Target, a membrane-binding protein from Leptospira: MKFYLLSICFLLIACDPARVASTDPSITRNGRIVFYRGEKFYGLLESKAEELRIVRVTSYKNGLPDGIEKDVHSNGQVLAEREFSAGKKIGTHLGWFPDGKKRFHNEYSEGQFHGPQWEWRNSGSLYSYAKFDHGKVIGKKMWRENGQIYMNFVIYQGRAYGMTGGKLCSQIRGNEDGNTILF

Starting design, a 71-residue minibinder: MFSFDDDKDFTDLAFKPKLAKIGKEAGKLLYEKNDKEKAEKILKELGFSEEQRKKMMALAYGFMELMKKNE

Co-folded model of the target and the binder:
Amino acid sequence: MKFYLLSICFLLIACDPARVASTDPSITRNGRIVFYRGEKFYGLLESKAEELRIVRVTSYKNGLPDGIEKDVHSNGQVLAEREFSAGKKIGTHLGWFPDGKKRFHNEYSEGQFHGPQWEWRNSGSLYSYAKFDHGKVIGKKMWRENGQIYMNFVIYQGRAYGMTGGKLCSQIRGNEDGNTILF
Amino acid sequence: MFSFDDDKDFTDLAFKPKLAKIGKEAGKLLYEKNDKEKAEKILKELGFSEEQRKKMMALAYGFMELMKKNE
């Protein structure tokens, strides 16, 4: 029993939590749960996207993402920062293009879009803005590169109101995070 | 066909090796030849839907931008 406390204190005394490569032979998976040396992983998992030279570091507790995940290019540019709790996306998720311009700003609650969502083009122009209520879209706007709005609707009592014409809106749909697209 | 994460982040796609290789080839076309039309055509011929091609083009532009910064 005292050895468990000493082990916990040792981890808390260390400046950095254990950082383990995702390719480490002691890393195994059972579904979504990550194990390290037979135990549910607690620490930082490092993954590499070799083609883009991106390193992803994800904080884990109990074998699930918990805390911050950061994507960084080998040149030092931060490309994404995400927050998780018990394997679910929470809070503010930010992304940047390699030149440092904003790429996305998403808000999550319990693994679902909740609140405002923004996406930008590499040019710096706004691509989309949407509001969600626990995974259900309640309004969305989309712009063409030239700034022409081509989607602009709100959802009220399950019905869409606004500019959702067939040439504009057929591609809106839900995702696996529980987000919902109506029409 | 290809499976995508619904959050549509190009950095998530970069961690899917098959998609990353396709995006790298498309990004080379953008960087070396400035040929967006050919890059999009290749993605269409590989069977990506219109929505998937938008995400793959974002990955391709990410490669292009990283090529510019490295050289």

The site lay mostly on the target's strands, where the nonpolar residues I54 and L79, with L52 from a helical segment, were accompanied by the charged R56, D71, R82 and R103. The binder approached it with helix 1, the preceding loop, and parts of helices 2 and 4. All structures and binding effects described here were predicted by computation, not measured in a laboratory. Each trial was compared with the baseline, the best design up to that point.

## Trial 1: D6Y

D6Y replaced an aspartate in the binder's opening loop that had no stable contact with the target. When it was introduced, predicted binding declined sharply, and the baseline was kept. The variant could not be placed reliably on the target. A bulky ring may be hard to accommodate here, but the contacts offered no explanation.

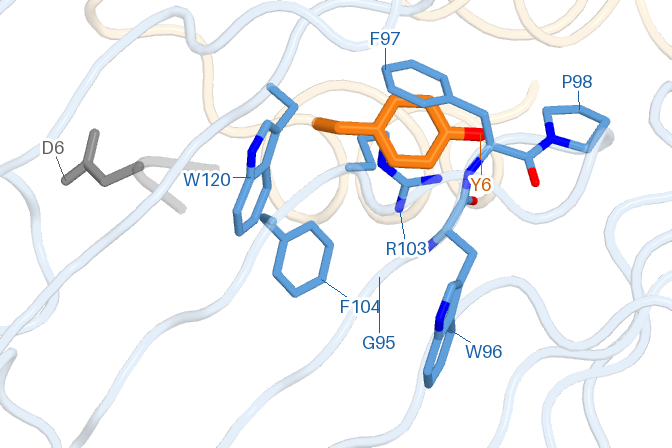
D6Y overlaid on the baseline pose, with the old side chain in gray, the new one in orange, and target residues including W96, F97, R103 and F104 in blue. Here and below, any dashes link polar atoms that lie close in one sampled model; only those that persist from model to model count as bonds in the text.

## Trial 2: F10W

The binder was altered by F10W, at a helix 1 residue that rested against target L52 and R103. Its modelled grip tightened, and the variant became the baseline. W10 kept both partners and also reached target I54, although binder F63 lost contact with target E51. The larger indole ring probably filled this nonpolar patch more completely.

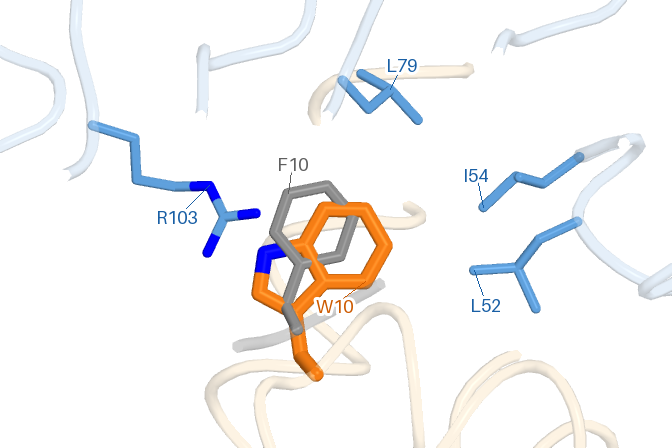
F10W with target L52, I54, L79 and R103.

## Trial 3: G62M

G62M added a side chain in helix 4, where the glycine had only grazed target P98. With this mutation, the binder was expected to bind less tightly, and it was not retained. M62 lay against P98, but the binder shifted, losing the salt bridge from its D9 to target R103 and the contact of its W10 with target L52. Making room for methionine apparently cost more than it gained.

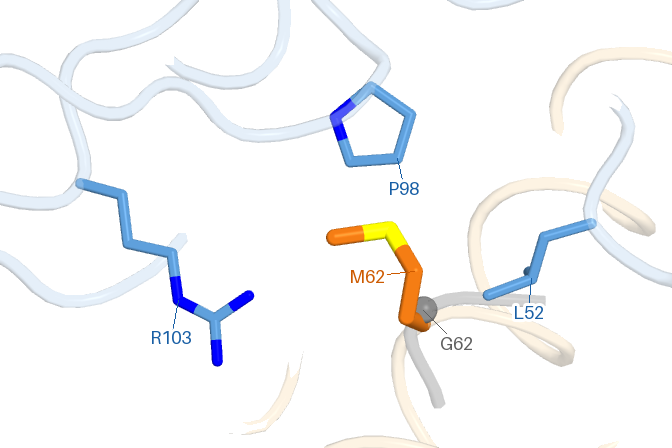
G62M with target L52, P98 and R103.

## Trial 4: L66Q

L66Q replaced a helix 4 leucine that touched target L52, H73 and P98. When it entered the baseline, computed binding improved greatly, and it was carried forward. Q66 lay against target R53 and formed a hydrogen bond with H73. The pose adjusted, with binder D9 settling against target R103 and F104 while giving up its salt bridge to R82. The amide probably suited this partly polar surface because it could form a hydrogen bond that leucine's side chain could not.

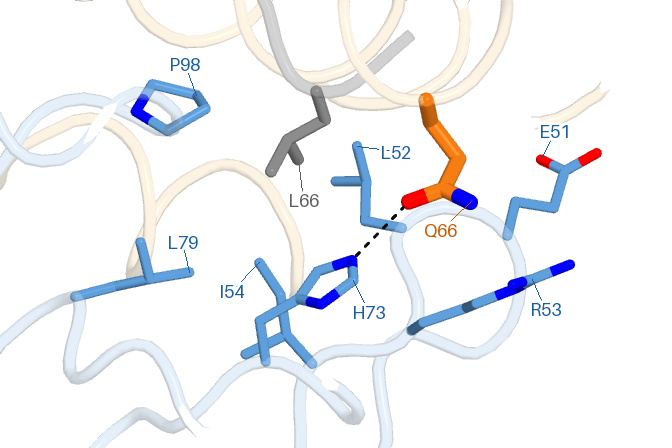
L66Q with target residues including L52, R53, H73 and P98.

## Trial 5: D7L

D7L altered a loop aspartate that held target K89 through a salt bridge and a backbone hydrogen bond. The predicted grip loosened greatly, and D7 was kept. The leucine found no lasting partner, and in the shifted pose binder W10 lost its contact with target F97 and its hydrogen bond to the backbone of target W96. The charge pair likely anchored the loop and helped seat the adjoining helix.

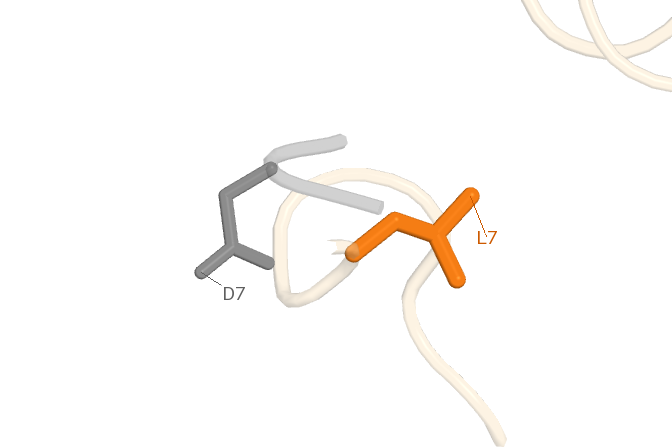
D7L, with the baseline binder overlaid on the variant's pose.

## Trial 6: A58G

A58G removed a helix 4 methyl group that sat against target F97. With glycine, the binder was expected to bind far less tightly, and the baseline stood. G58 made no stable contact, and the binder moved, separating its W10 from target L79 and the W96 backbone. The methyl group probably provided a close fit, and glycine may also have made the helix less stable.

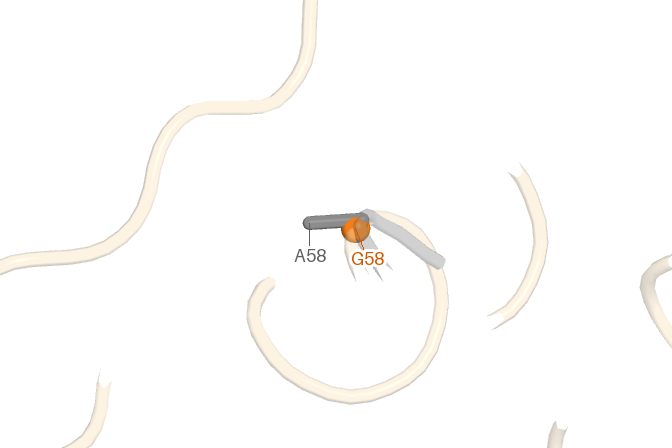
A58G, with the baseline binder superposed on the variant's pose.

## Trial 7: F63S

F63S exchanged a helix 4 ring in contact with target L52 for a small polar group. On its introduction, modelled binding fell steeply, and the mutation was dropped. No dependable pose emerged. The phenylalanine may have been needed to cover L52 or to support the binder's own fold.

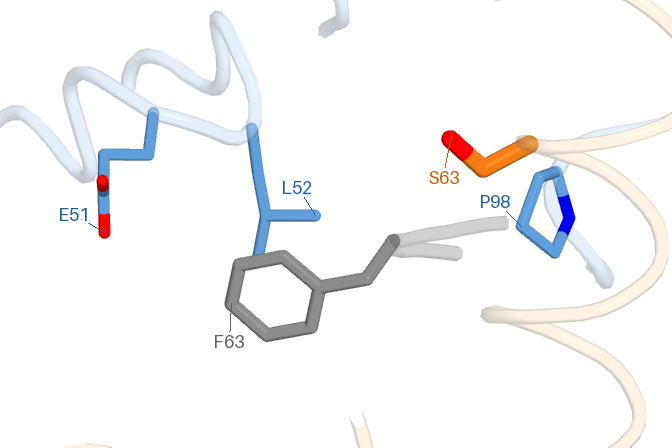
F63S overlaid on the baseline pose, with target E51, L52 and P98.

## Trial 8: F15N

The binder was altered by F15N in helix 1, where the ring lay across target S47, K48, A49, I54 and R56. Its computed hold became much weaker, and F15 was retained. The variant's placement was too uncertain to assign contacts. A short amide presumably could not cover the strand surface spanned by the flat ring.

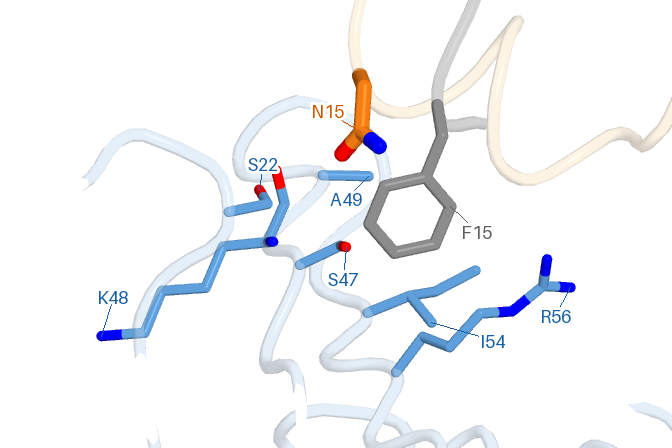
F15N with target residues including S47, K48, A49, I54 and R56.

## Trial 9: D12E

D12E lengthened a helix 1 aspartate that formed salt bridges with target R56 and R82, close to the like charge of target E69. The binder was expected to bind far less tightly, and the baseline was unchanged. E12 kept both salt bridges, but the pose moved, parting binder D9 from target R103 and binder W10 from target F97. The extra methylene probably preserved the charge pairs only by displacing their neighbours.

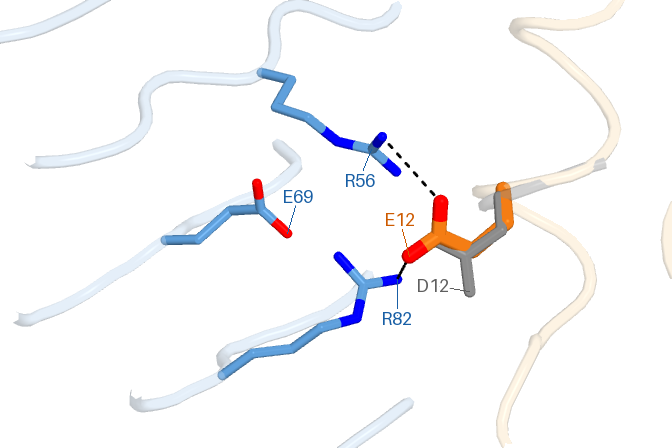
D12E with target R56, E69 and R82.

## Trial 10: F15K

F15K put lysine in place of the ring that covered target S47, K48, A49, I54 and R56. When it was introduced, predicted binding declined severely, and it was set aside. The complex could not be modelled with confidence. As with asparagine, the loss of a broad nonpolar face was the likely cause, perhaps compounded by a positive charge near target R56.

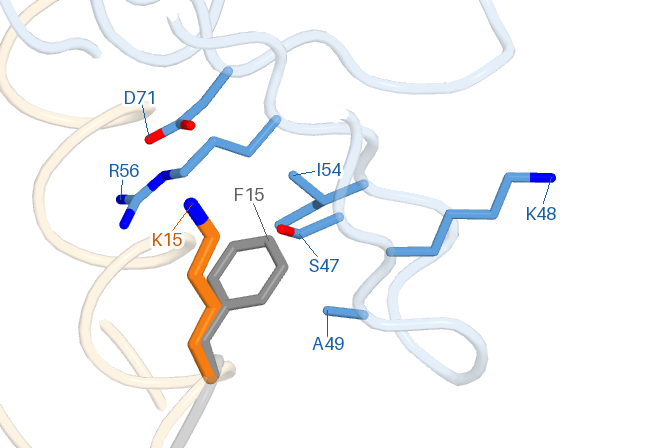
F15K overlaid on the baseline pose, with target S47, K48, A49, I54, R56 and D71.

## Trial 11: E51N

E51N altered the binder's own E51, a helix 4 residue that touched and hydrogen-bonded to target Y127 near the acidic target E119. The modelled grip loosened markedly, and the glutamate stayed. N51 had no persistent contact, and binder W10 lost touch with target F97. Asparagine was probably too short to reach Y127, a loss that outweighed any relief of charge repulsion.

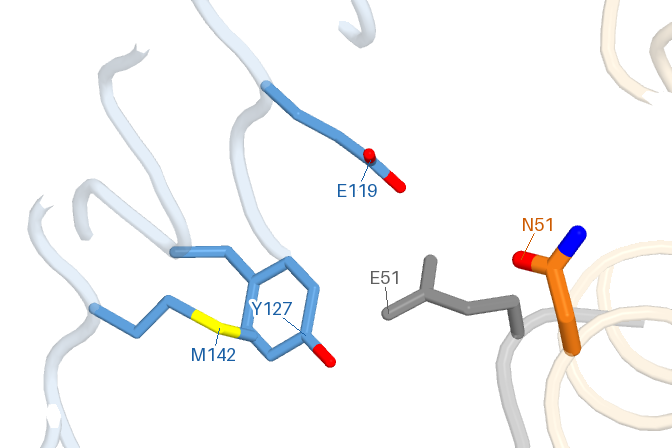
Binder mutation E51N with target E119, Y127 and M142.

## Trial 12: D9N

D9N neutralized a loop aspartate that lay against target R103 and F104 and formed a salt bridge with R103. With the amide, the binder was expected to bind much less tightly, so D9 was kept. N9 touched only F104, and hydrogen bonds from binder D7 to target K89 and from binder T11 to target R82 disappeared. Because the two side chains are similar in size, the negative charge was probably what mattered.

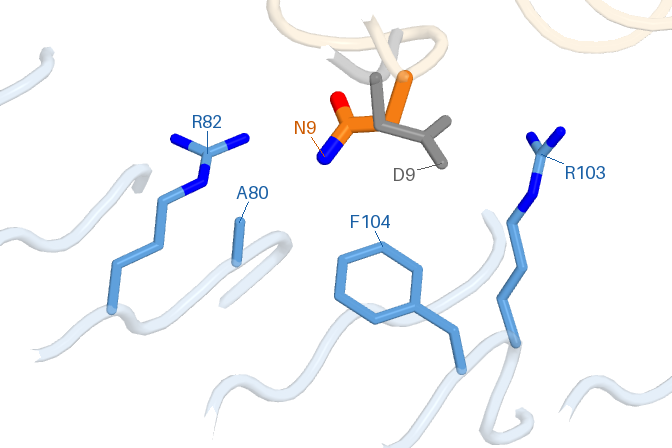
D9N with target A80, R82, R103 and F104.

## Trial 13: K54Y

K54Y replaced a helix 4 lysine that leaned on target Y127. When it was added to the baseline, computed binding dropped sharply, and it was not adopted. Y54 touched target Y127 and R103 and hydrogen-bonded to R103 and the backbone of target W120. Binder D9, however, lost both its packing and its salt bridge with R103. The tyrosine may have competed for that arginine, displacing an interaction worth more than its own.

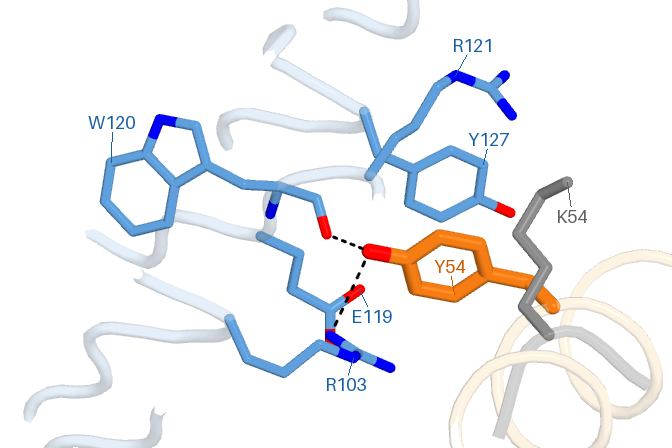
K54Y with target R103, E119, W120, R121 and Y127.

## Trial 14: K54A

The binder was altered by K54A, which shortened the same lysine beside target Y127. Its predicted grip tightened, and this variant became the baseline. A54 still touched Y127, while binder D7 gained contact with target F113 and binder E50 formed a hydrogen bond with target Y150. Binder E51 lost its hydrogen bond to Y127 but also escaped the like charge of target E119. A small side chain probably let helix 4 settle without disturbing target R103.

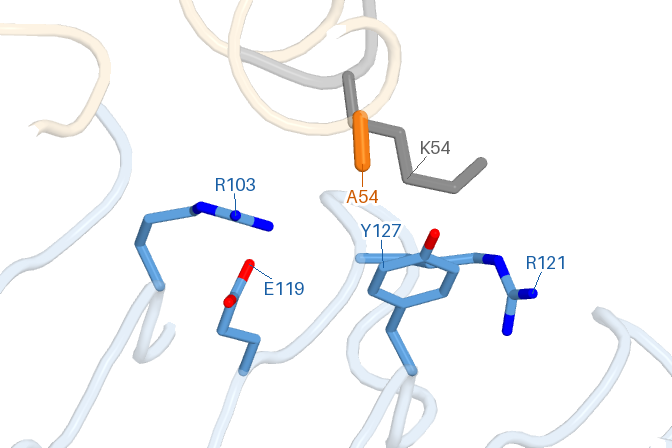
K54A with target R103, E119, R121 and Y127.

## Trial 15: A58K

A58K placed a long, charged side chain where alanine met target F97. The binder was then expected to bind far less tightly, and A58 was retained. In a shifted pose, K58 touched target T180 instead, and packing was lost between binder D7 and target Y108 and between binder D9 and target R103. Together with the glycine result, this suggested that the space beside F97 suited a methyl group and little more.

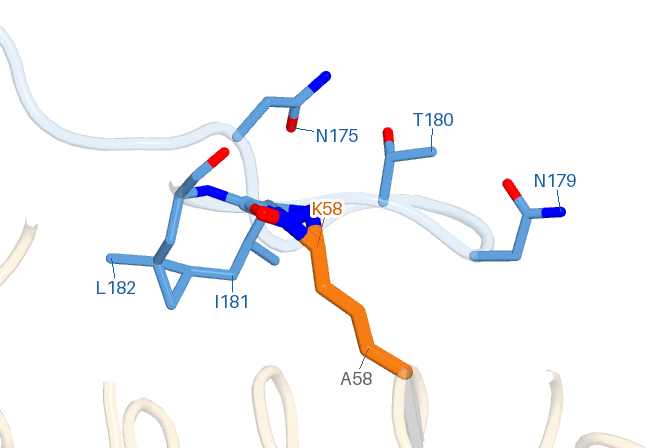
A58K, with the baseline binder overlaid on the variant's pose, beside target N175, N179, T180, I181 and L182.

## Trial 16: D6P

D6P replaced the loop aspartate, which in this baseline just brushed target F113. When it was introduced, predicted binding held about steady, and the baseline was left as it was. P6 made the same glancing contact. The position apparently did not need a charge, so the earlier tyrosine result more likely reflected bulk.

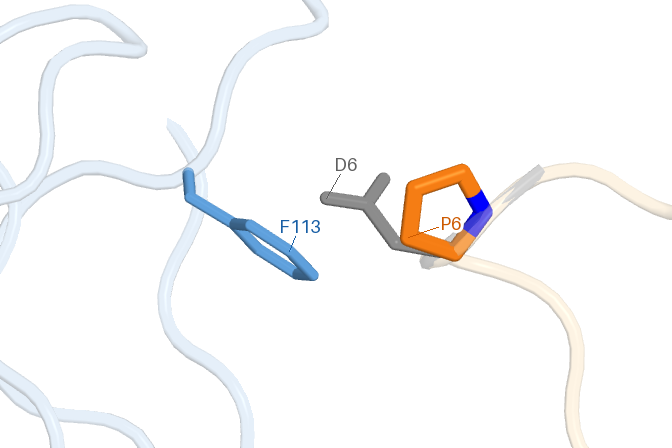
D6P with target F113.

## Trial 17: Q66E

Q66E altered the glutamine that touched target L52 and R53 and hydrogen-bonded to target H73. The modelled grip stayed much the same, and Q66 was kept. E66 preserved the L52 contact and the hydrogen bond and formed a salt bridge with R53, but binder K69 now lay near that arginine. The attraction and repulsion may have cancelled, leaving the shared bond to H73 as the important feature.

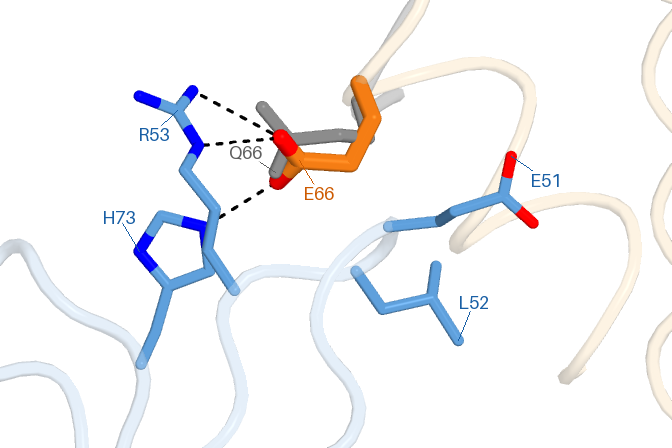
Q66E with target E51, L52, R53 and H73.

## Trial 18: D12Y

D12Y substituted an aromatic ring for the aspartate paired with target R56 and R82. With tyrosine, the binder was expected to bind far more weakly, and the mutation was discarded. No reliable pose was obtained. Taken with D12E, the result suggested that this position required both a negative charge and a short side chain.

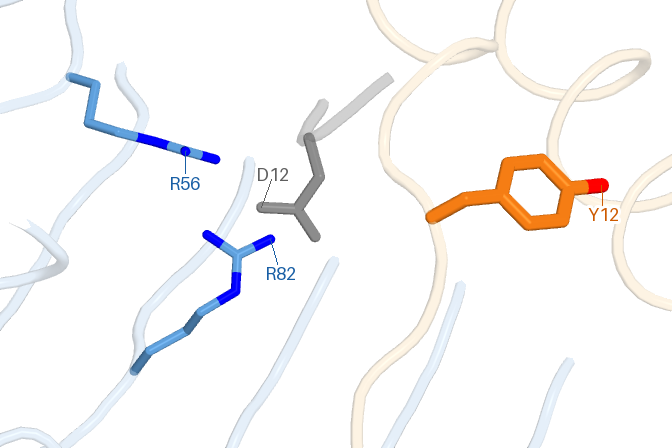
D12Y overlaid on the baseline pose, with target R56 and R82.

## Final design and target preferences

The best design combined F10W, L66Q and K54A. It was predicted to bind far better than the starting design, and its interface was modelled with confidence.

Final sequence: MFSFDDDKDWTDLAFKPKLAKIGKEAGKLLYEKNDKEKAEKILKELGFSEEQRAKMMALAYGFMEQMKKNE

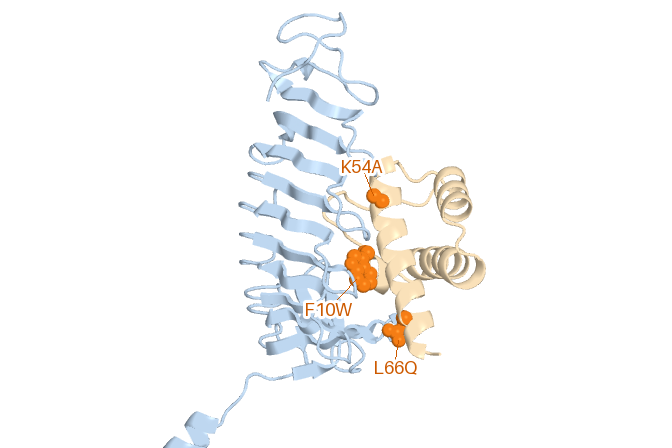
The whole final complex, with the target in pale blue, the binder in pale orange and the side chains that differ from the start as orange spheres.

The predictions favored an aromatic centre on the binder: W10 against target I54, L79, F97, P98 and R103, F15 across the target strands around A49 and I54, and F63 on target L52. Around it they favored aspartates facing the target's basic residues, with binder D7 paired to K89, D9 to R103, and D12 to R56 and R82. Binder T11 hydrogen-bonded to target D71 and R82 but was never varied. Along helix 4, the preferred residues were glutamate at 51, which finally paired with target K140, alanines at 54 and 58 against target Y127 and F97, and glutamine or glutamate at 66 to hydrogen-bond with target H73.

The predictions disfavored polar replacements for binder F15 and F63, removal of the charge at 7, 9, 12 or 51, a longer acid at 12, glycine at 58 and tyrosine at 6. Large side chains at 54, 58 and 62 were also disfavored, since those tried made contacts of their own while established ones were lost, in each case including a contact between binder D9 and target R103.